# Fitting a minibinder to a bacterial GAF domain

The site on this bacterial GAF domain-containing protein posed a problem of mixed chemistry. Much of it consisted of loops, where nonpolar side chains lay among charged groups and exposed backbone. A binder had to cover the greasy surfaces while leaving the polar groups access to water or to suitable partners.

Target sequence: MSAPIHRLSVDELVPMVRSVLQTETDMIANMANIAALLFETLPQINWAGFYLWKEADRQLVLGPFQGRLACTRIPLGRGVCGTVAQNRETLVVPDVHAFPGHIACDAASESEIVLPVVARGALVGVLDIDSPVKDRFSDADRTRLKEVVSLLVATLEG

Starting binder, 81 residues: QRDYGGFKTAYDLWEAAFNDFFDKKFTDEAKEAYKRLRDYGPDALTPEEMEAMYKLTPEYLKYYFEKKKKNPNLRERYEER

Predicted complex (target, then binder):
Amino acid sequence: MSAPIHRLSVDELVPMVRSVLQTETDMIANMANIAALLFETLPQINWAGFYLWKEADRQLVLGPFQGRLACTRIPLGRGVCGTVAQNRETLVVPDVHAFPGHIACDAASESEIVLPVVARGALVGVLDIDSPVKDRFSDADRTRLKEVVSLLVATLEG
Amino acid sequence: QRDYGGFKTAYDLWEAAFNDFFDKKFTDEAKEAYKRLRDYGPDALTPEEMEAMYKLTPEYLKYYFEKKKKNPNLRERYEER
């Protein structure tokens, strides 16, 4: 039989994230594993990863990810990721081409979800996931991904 | 009047809200710049034109979310997809 991680269902995402985060406390390691789990469990995505907030530079810098090469720096308030970093509210963009000032780091992306990562009241970064299909991310996806971020944040506050 | 009543999905509302916002809030110059951005990417715009796009982002999001609150029966997405 194939290995259990080869094609995981989306229902396995949160339990697997919880399991991986039980014994590891390093943020970058955990973000890398979360990106890998997202990329293995979410159908129809072309990118999943984190941008890290750099307070001194007032911008997001590329962190652990899966997918093709991406923008390395995103100023606060710029694009979907920069907007989420500024507002600290999850944003689901069902059509990236119906978004003022959208800059595609990957031309294949058609929809996007971005979640803020906030620990002890401070912005840590954002989780960003792109899809080549419009309207890819449902309310159920958003709820599930908020749980993933919550698990990561718990390791940071802990 | 308003063109947003009766939308079936949040995606339908997003598209309609953006088109209405585009028609009403983009200057003619911004509309042209947006079309070049969409069709040819950011290298087709000056830095000043890109800044104009970034300034419209929070205004559009406010516009959209105010409309979404008024449409509580929206479905998640089309079943055909």

Nothing here was measured: the structures were computed, and each effect on binding was judged from a structure prediction model's assessment of the interface.

In the starting complex, the binder's first helix placed Y11, W14 and F18 along the target stretch from V93 to P100. Its third helix reached target R78, L91 and the loop from F99 to I103. Each mutant was made from the best design so far, called the working design, and compared with it.

## 1. L61I

The edit L61I, in helix 3, left predicted binding about the same. Leucine had rested against target L91, and isoleucine did too, while binder W14 gained contact with that same residue. The patch apparently accepted either branching pattern. The working design kept L61.

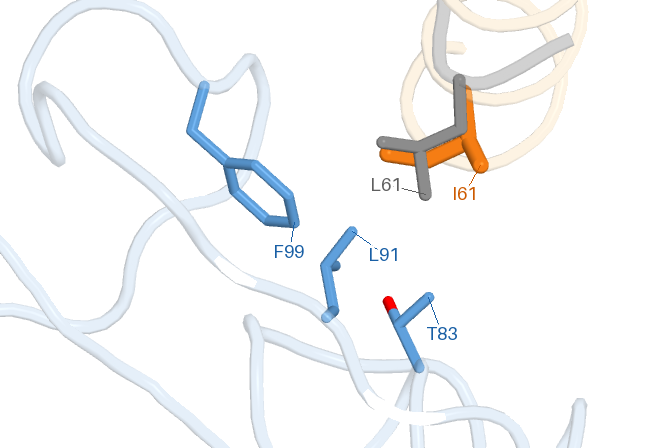
L61I beside target T83, L91 and F99, with the old side chain in gray, the new one in orange and target residues in blue. Throughout, dashed lines are the polar contacts of just the one model drawn; the text goes by what most predictions agree on, which may be fewer bonds.

## 2. E51L

With E51L in helix 3, the mutant was predicted to bind more weakly. The glutamate had formed a salt bridge with target R78, which an uncharged leucine could not supply. That loss was a plausible cause, although no reliable bound structure emerged to check it. The edit was dropped.

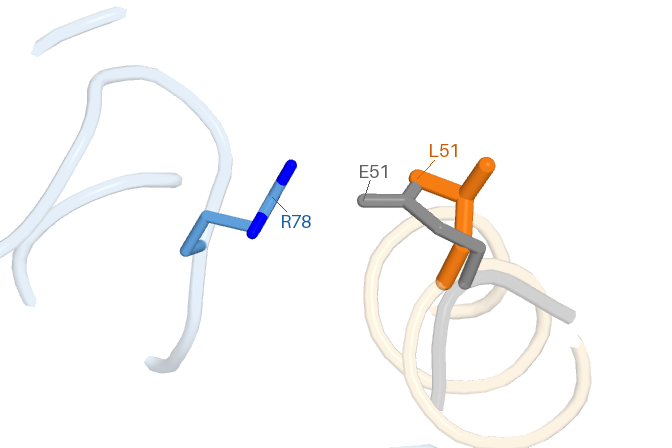
E51L near target R78, overlaid on the earlier design's pose.

## 3. F18Q

F18Q, in helix 1, ranked worse. The phenylalanine ring had lain against target A98, F99 and P100, a nonpolar surface probably ill suited to a polar amide. The mutant could not be placed with confidence, and F18 stayed.

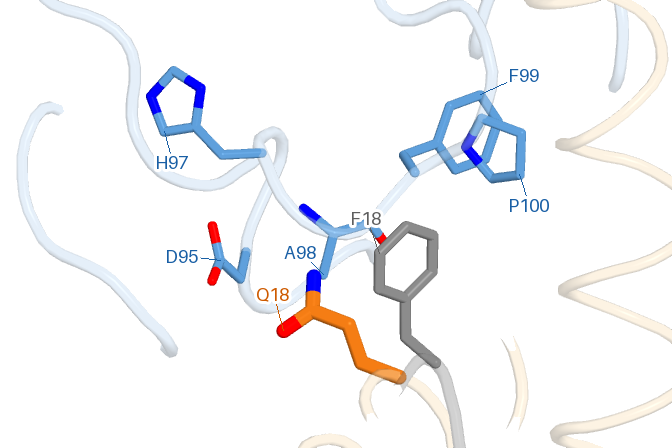
F18Q superimposed on the earlier pose, with target A98, F99 and P100.

## 4. E15K

The charge reversal E15K, in helix 1, was predicted to strengthen binding greatly. Glutamate had pressed against target D95, bringing two negative charges together. Lysine kept the contact and formed a salt bridge, so a likely repulsion became an attraction. This apparently outweighed the loss of packing between binder L37 and target G101, and between binder P42 and target I103. The mutant became the working design.

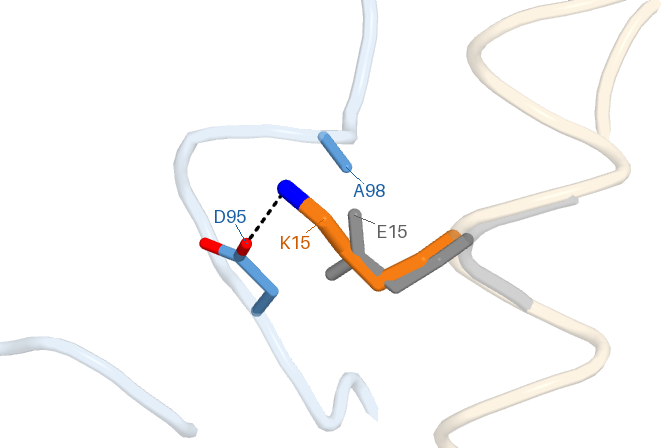
E15K with target D95 and A98.

## 5. F18M and F65K

Combining F18M in helix 1 with F65K in helix 3 was computed to be highly unfavorable. Binder F18 had covered target A98, F99 and P100, while binder F65 had leaned on target L91. Both aromatic rings disappeared at once, and the new binding arrangement was uncertain, so neither edit could be blamed alone. The pair was discarded.

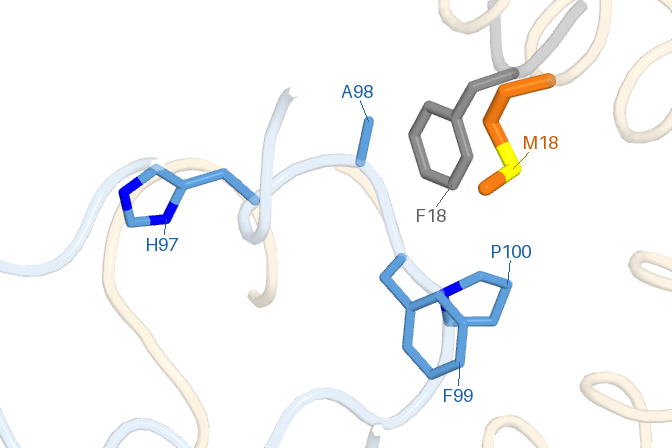
F18M beside target H97, A98, F99 and P100.

## 6. Y54D

The helix 3 mutant Y54D was predicted to bind more tightly. Tyrosine had touched target R78 and G101. Aspartate stayed against R78 and took over the salt bridge previously made by binder E51. Binder L37 and P42 also regained their respective contacts with target G101 and I103, perhaps because the smaller side chain let the surfaces settle together. Y54D joined E15K in the working design.

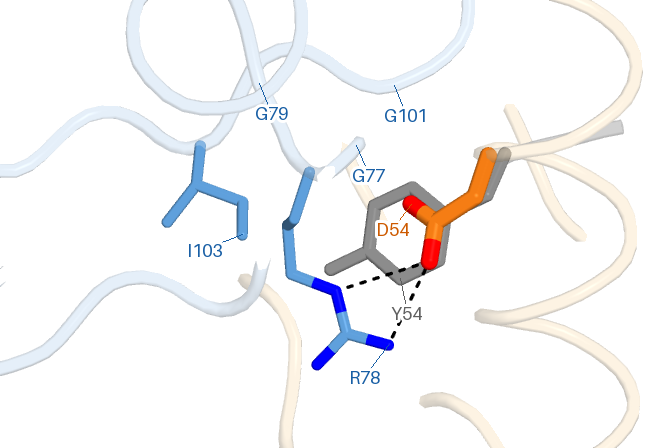
Y54D among target G77, R78, G101 and I103.

## 7. F26M and D54E

Together, the loop edit F26M and the helix 3 edit D54E ranked worse. Methionine failed to maintain the contact that phenylalanine had made with target P100, whereas glutamate preserved the salt bridge to target R78. The lost ring contact was the more visible explanation, but a cost from the longer acid could not be excluded. Neither edit was kept.

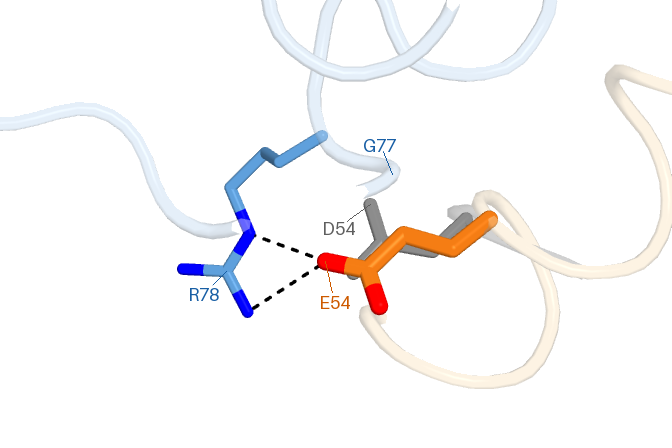
D54E next to target G77 and R78.

## 8. K68L

K68L, in helix 3, was predicted to weaken binding sharply. The lysine had no persistent target contact in the working design, and the mutant gave no trustworthy complex. The contacts therefore did not explain the result. K68 was retained.

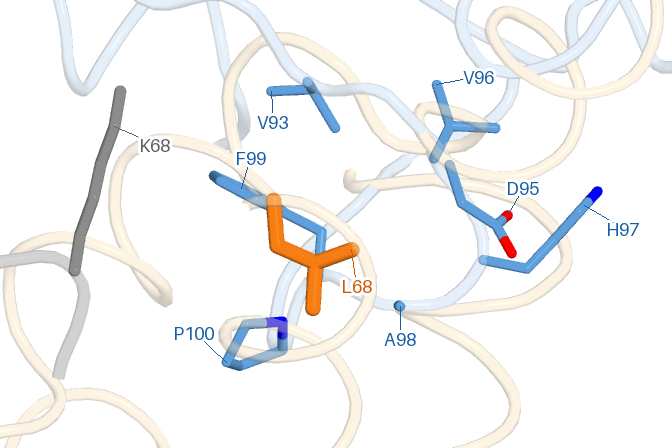
K68L overlaid on the earlier pose, shown with target V93 and D95 through P100.

## 9. L56N

The mutant carrying L56N in helix 3 ranked far worse. Leucine had only grazed target P100, too little contact to account readily for the change, and the mutant's placement was unresolved. Asparagine is more polar and a poorer helix former, so it may have disturbed the binder's own structure. The leucine stayed.

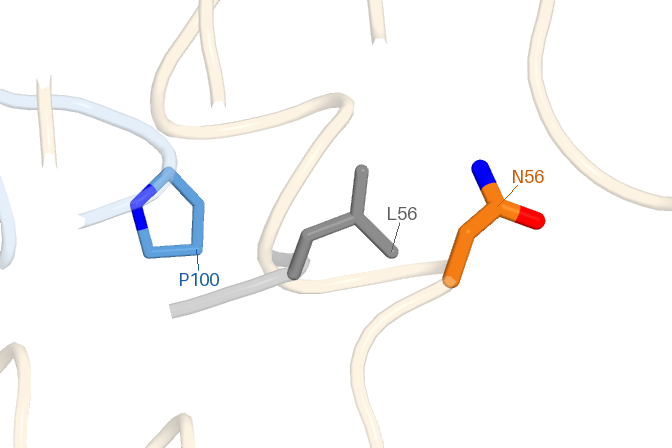
L56N and target P100, with the mutant laid onto the earlier pose.

## 10. Y11F

Y11F, in helix 1, was computed to be roughly neutral. Both rings sat against target P94, K134 and D135, suggesting that the tyrosine hydroxyl added little there. The working design was left unchanged.

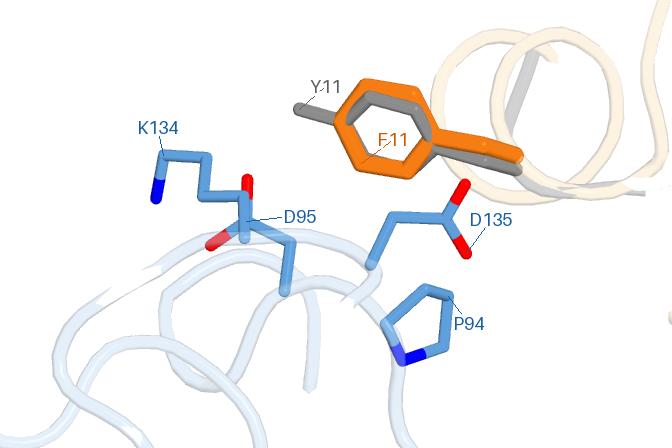
Y11F with target P94, D95, K134 and D135.

## 11. Y11Q and F18V

With Y11Q and F18V in helix 1, the binder was predicted to bind much more weakly. The edits removed one ring from target P94, K134 and D135 and another from target A98, F99 and P100. Glutamine and the short valine probably could not cover these surfaces as well, but no dependable structure showed their contacts, and their effects were not separated. Both were rejected.

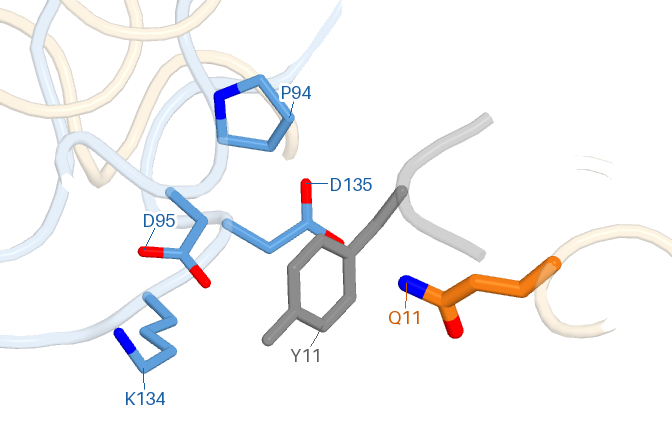
Y11Q superimposed on the earlier pose near target P94, K134 and D135.

## 12. P42E and T57R

P42E in a loop, paired with T57R in helix 3, was computed to be unfavorable. Glutamate preserved the proline's contact with target I103. Arginine kept the threonine's contact with target F99, packed against target R78 and G101, and hydrogen bonded to the target backbone at G77, P100 and G101.

These added contacts did not explain the decline. Placing a positive charge beside target R78, or loosening a loop by removing proline, may have cost more than they returned. The pair was set aside.

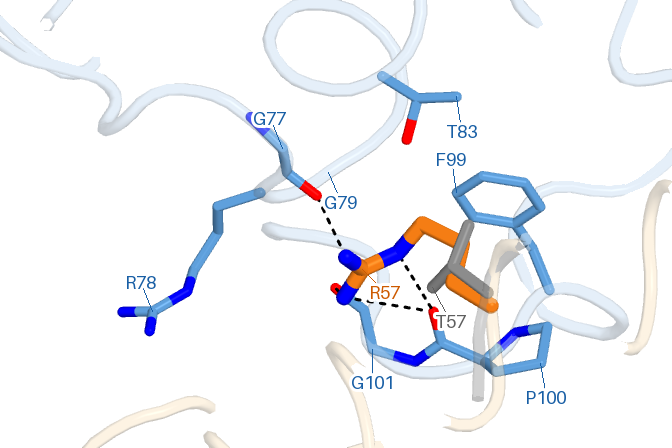
T57R among target G77, R78, F99, P100 and G101.

## 13. Y11F and F18L

The helix 1 pair Y11F and F18L ranked far worse. No reliable complex was obtained, but Y11F alone had been neutral in the same working design, which pointed to F18L. Although hydrophobic, leucine probably could not reproduce the broad face that phenylalanine presented to target A98, F99 and P100. Neither edit was carried forward.

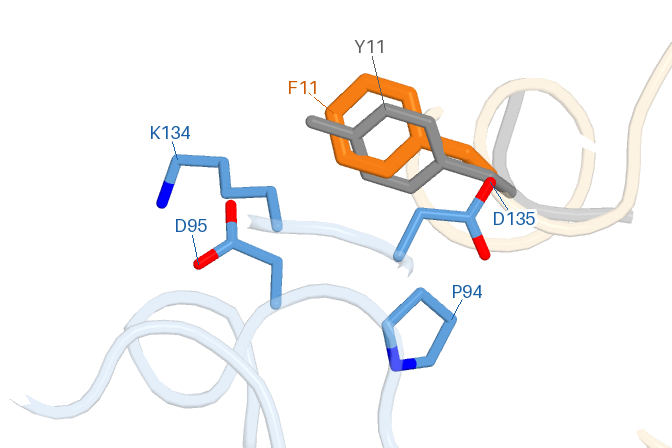
Y11F alongside target P94, D95, K134 and D135.

## 14. R81E

Reversing the charge of the binder's last residue with R81E made no appreciable difference to predicted binding. Neither arginine nor glutamate held a lasting contact with the target, consistent with a position outside the interface. R81 remained.

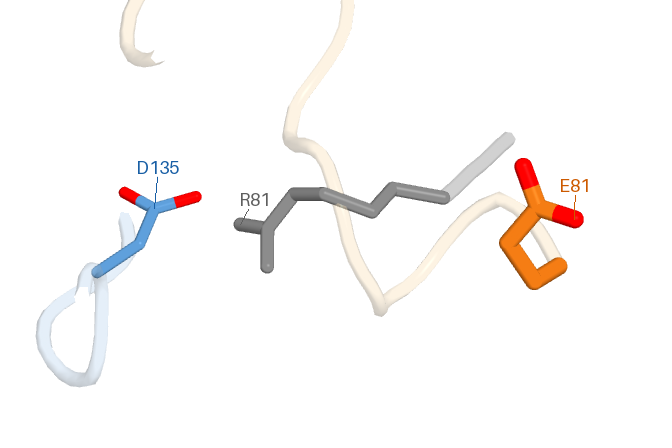
R81E shown with target D135.

## 15. D54P and R81A

D54P in helix 3, together with R81A at the chain's end, was predicted to weaken binding severely. Proline removed the acid that had paired with target R78 and could also have distorted the helix. It was the likelier cause, since binder R81 had no stable target partner and had tolerated a charge reversal. The mutant's binding geometry remained uncertain, and both edits were dropped.

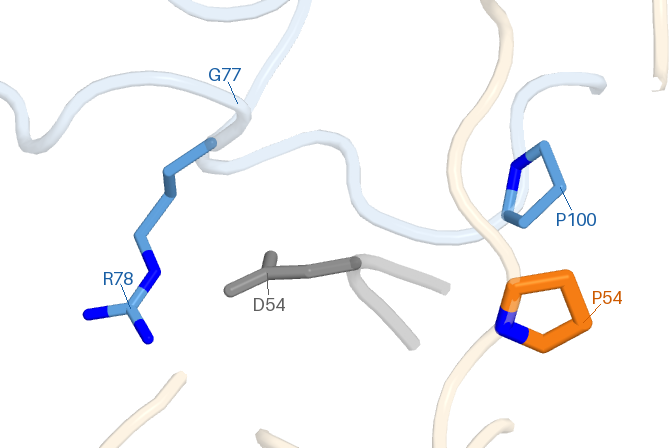
D54P overlaid on the earlier pose with target G77, R78 and P100.

## 16. M50Y and D54N

The helix 3 edits M50Y and D54N ranked worse as a pair. Methionine had touched target R78 and I103, while tyrosine reached only R78. Asparagine lost the aspartate's salt bridge and merely brushed target G77 and R78. Elsewhere, binder P42 left target I103, and binder K15 gained packing against target D95. Either the missing charge or the poorer coverage of target I103 could have mattered. The working design stood.

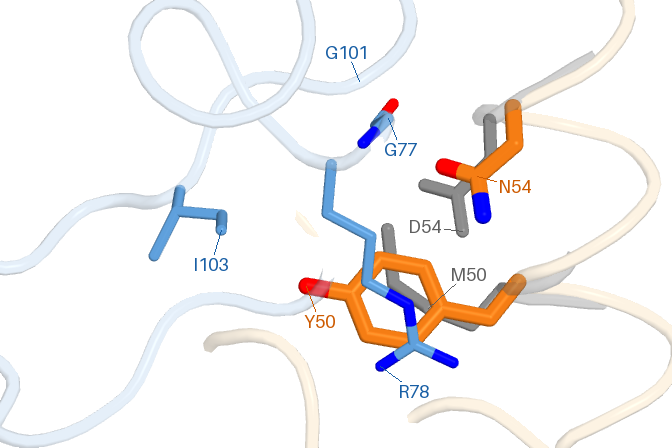
M50Y and D54N with target G77, R78, G101 and I103.

## 17. F26E

The loop edit F26E was computed to be strongly unfavorable. Like methionine before it, glutamate did not sustain the phenylalanine's contact with target P100. Binder P42 also lost target I103, although binder K15 gained packing against target D95. Aromatic faces associate well with proline rings, which may explain why neither replacement held this contact. F26 was kept.

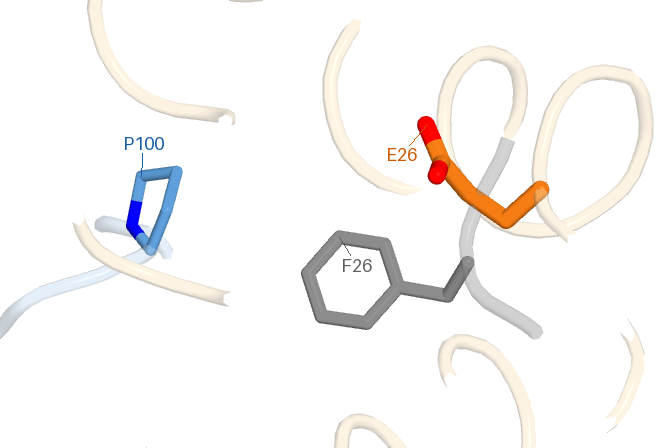
F26E shown with target P100.

## 18. P58Q and F65K

With P58Q and F65K in helix 3, the mutant was predicted to bind more tightly. Proline had made no consistent target contact, whereas glutamine hydrogen bonded to target Q86 and N87. Lysine exchanged the phenylalanine's packing against target L91 for a salt bridge with target E89. Binder M53 lost its contact with target P100.

Both new residues found polar partners, so neither could take sole credit. The result also suggested that F18M had been the liability in mutant 5, though the surrounding sequence differed. Both edits entered the working design.

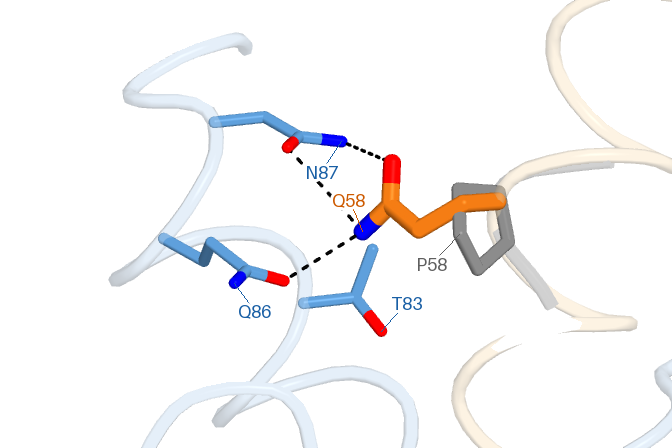
P58Q beside target T83, Q86 and N87.

## 19. R77P

R77P, in the binder's terminal loop, was predicted to weaken binding. Arginine had rested against target D135, and proline found no lasting partner. Binder E76 also lost its hydrogen bond to the backbone of target D139, and binder W14 lost contact with target V93. Proline's restricted backbone may have shifted the loop and the fit beyond it. The edit was not adopted.

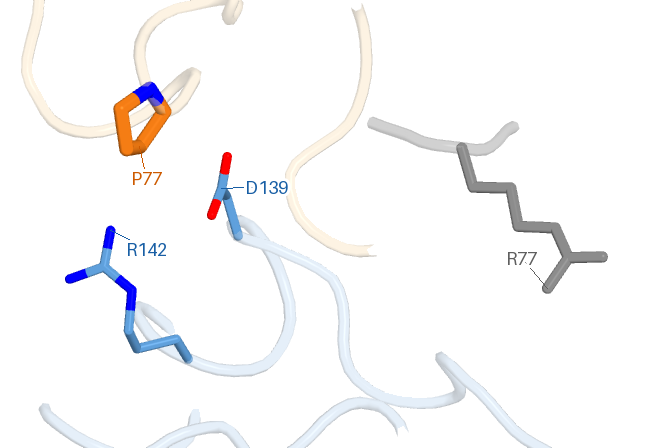
R77P with target D139 and R142, the old binder laid onto the new pose.

## The resulting design and the target's preferences

The best design carried E15K, Y54D, P58Q and F65K. It ranked far better than the start, and its interface was predicted with confidence.

Final sequence: QRDYGGFKTAYDLWKAAFNDFFDKKFTDEAKEAYKRLRDYGPDALTPEEMEAMDKLTQEYLKYYKEKKKKNPNLRERYEER

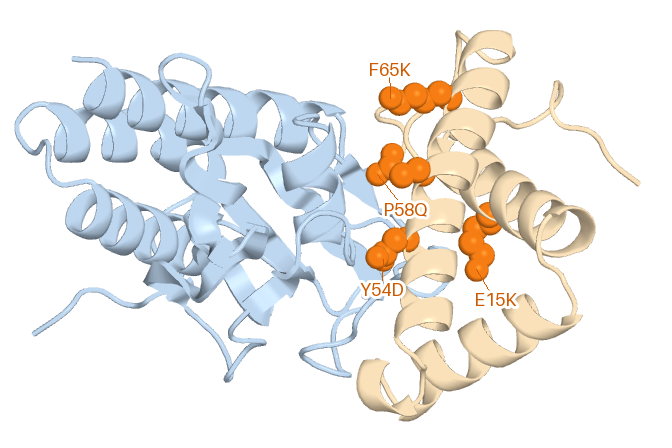
The whole final complex, with the target in pale blue, the binder in pale orange and side chains that differ from the start as orange spheres.

The predictions favored aromatic side chains against the target's nonpolar loop surfaces. Binder F18 covered target A98, F99 and P100, and binder F26 also met P100. Every mutant replacing either ranked lower. Binder position 11 accepted tyrosine or phenylalanine, and position 61 accepted leucine or isoleucine. Binder W14 lay against target V93, P94 and F99, but was never varied.

Around this core, the predictions favored complementary polar groups: binder K15 opposite target D95, a short acid at binder position 54 opposite target R78, and, tested as a pair, binder Q58 and K65 facing target Q86, N87 and E89.

They argued against an acid facing target D95, against trading the rings at binder positions 18 and 26 for nonaromatic side chains, and against proline at binder position 77 and probably 54. They also favored keeping binder E51, L56 and K68 over the replacements tried, so a residue with little direct contact in the final complex was not necessarily free to change.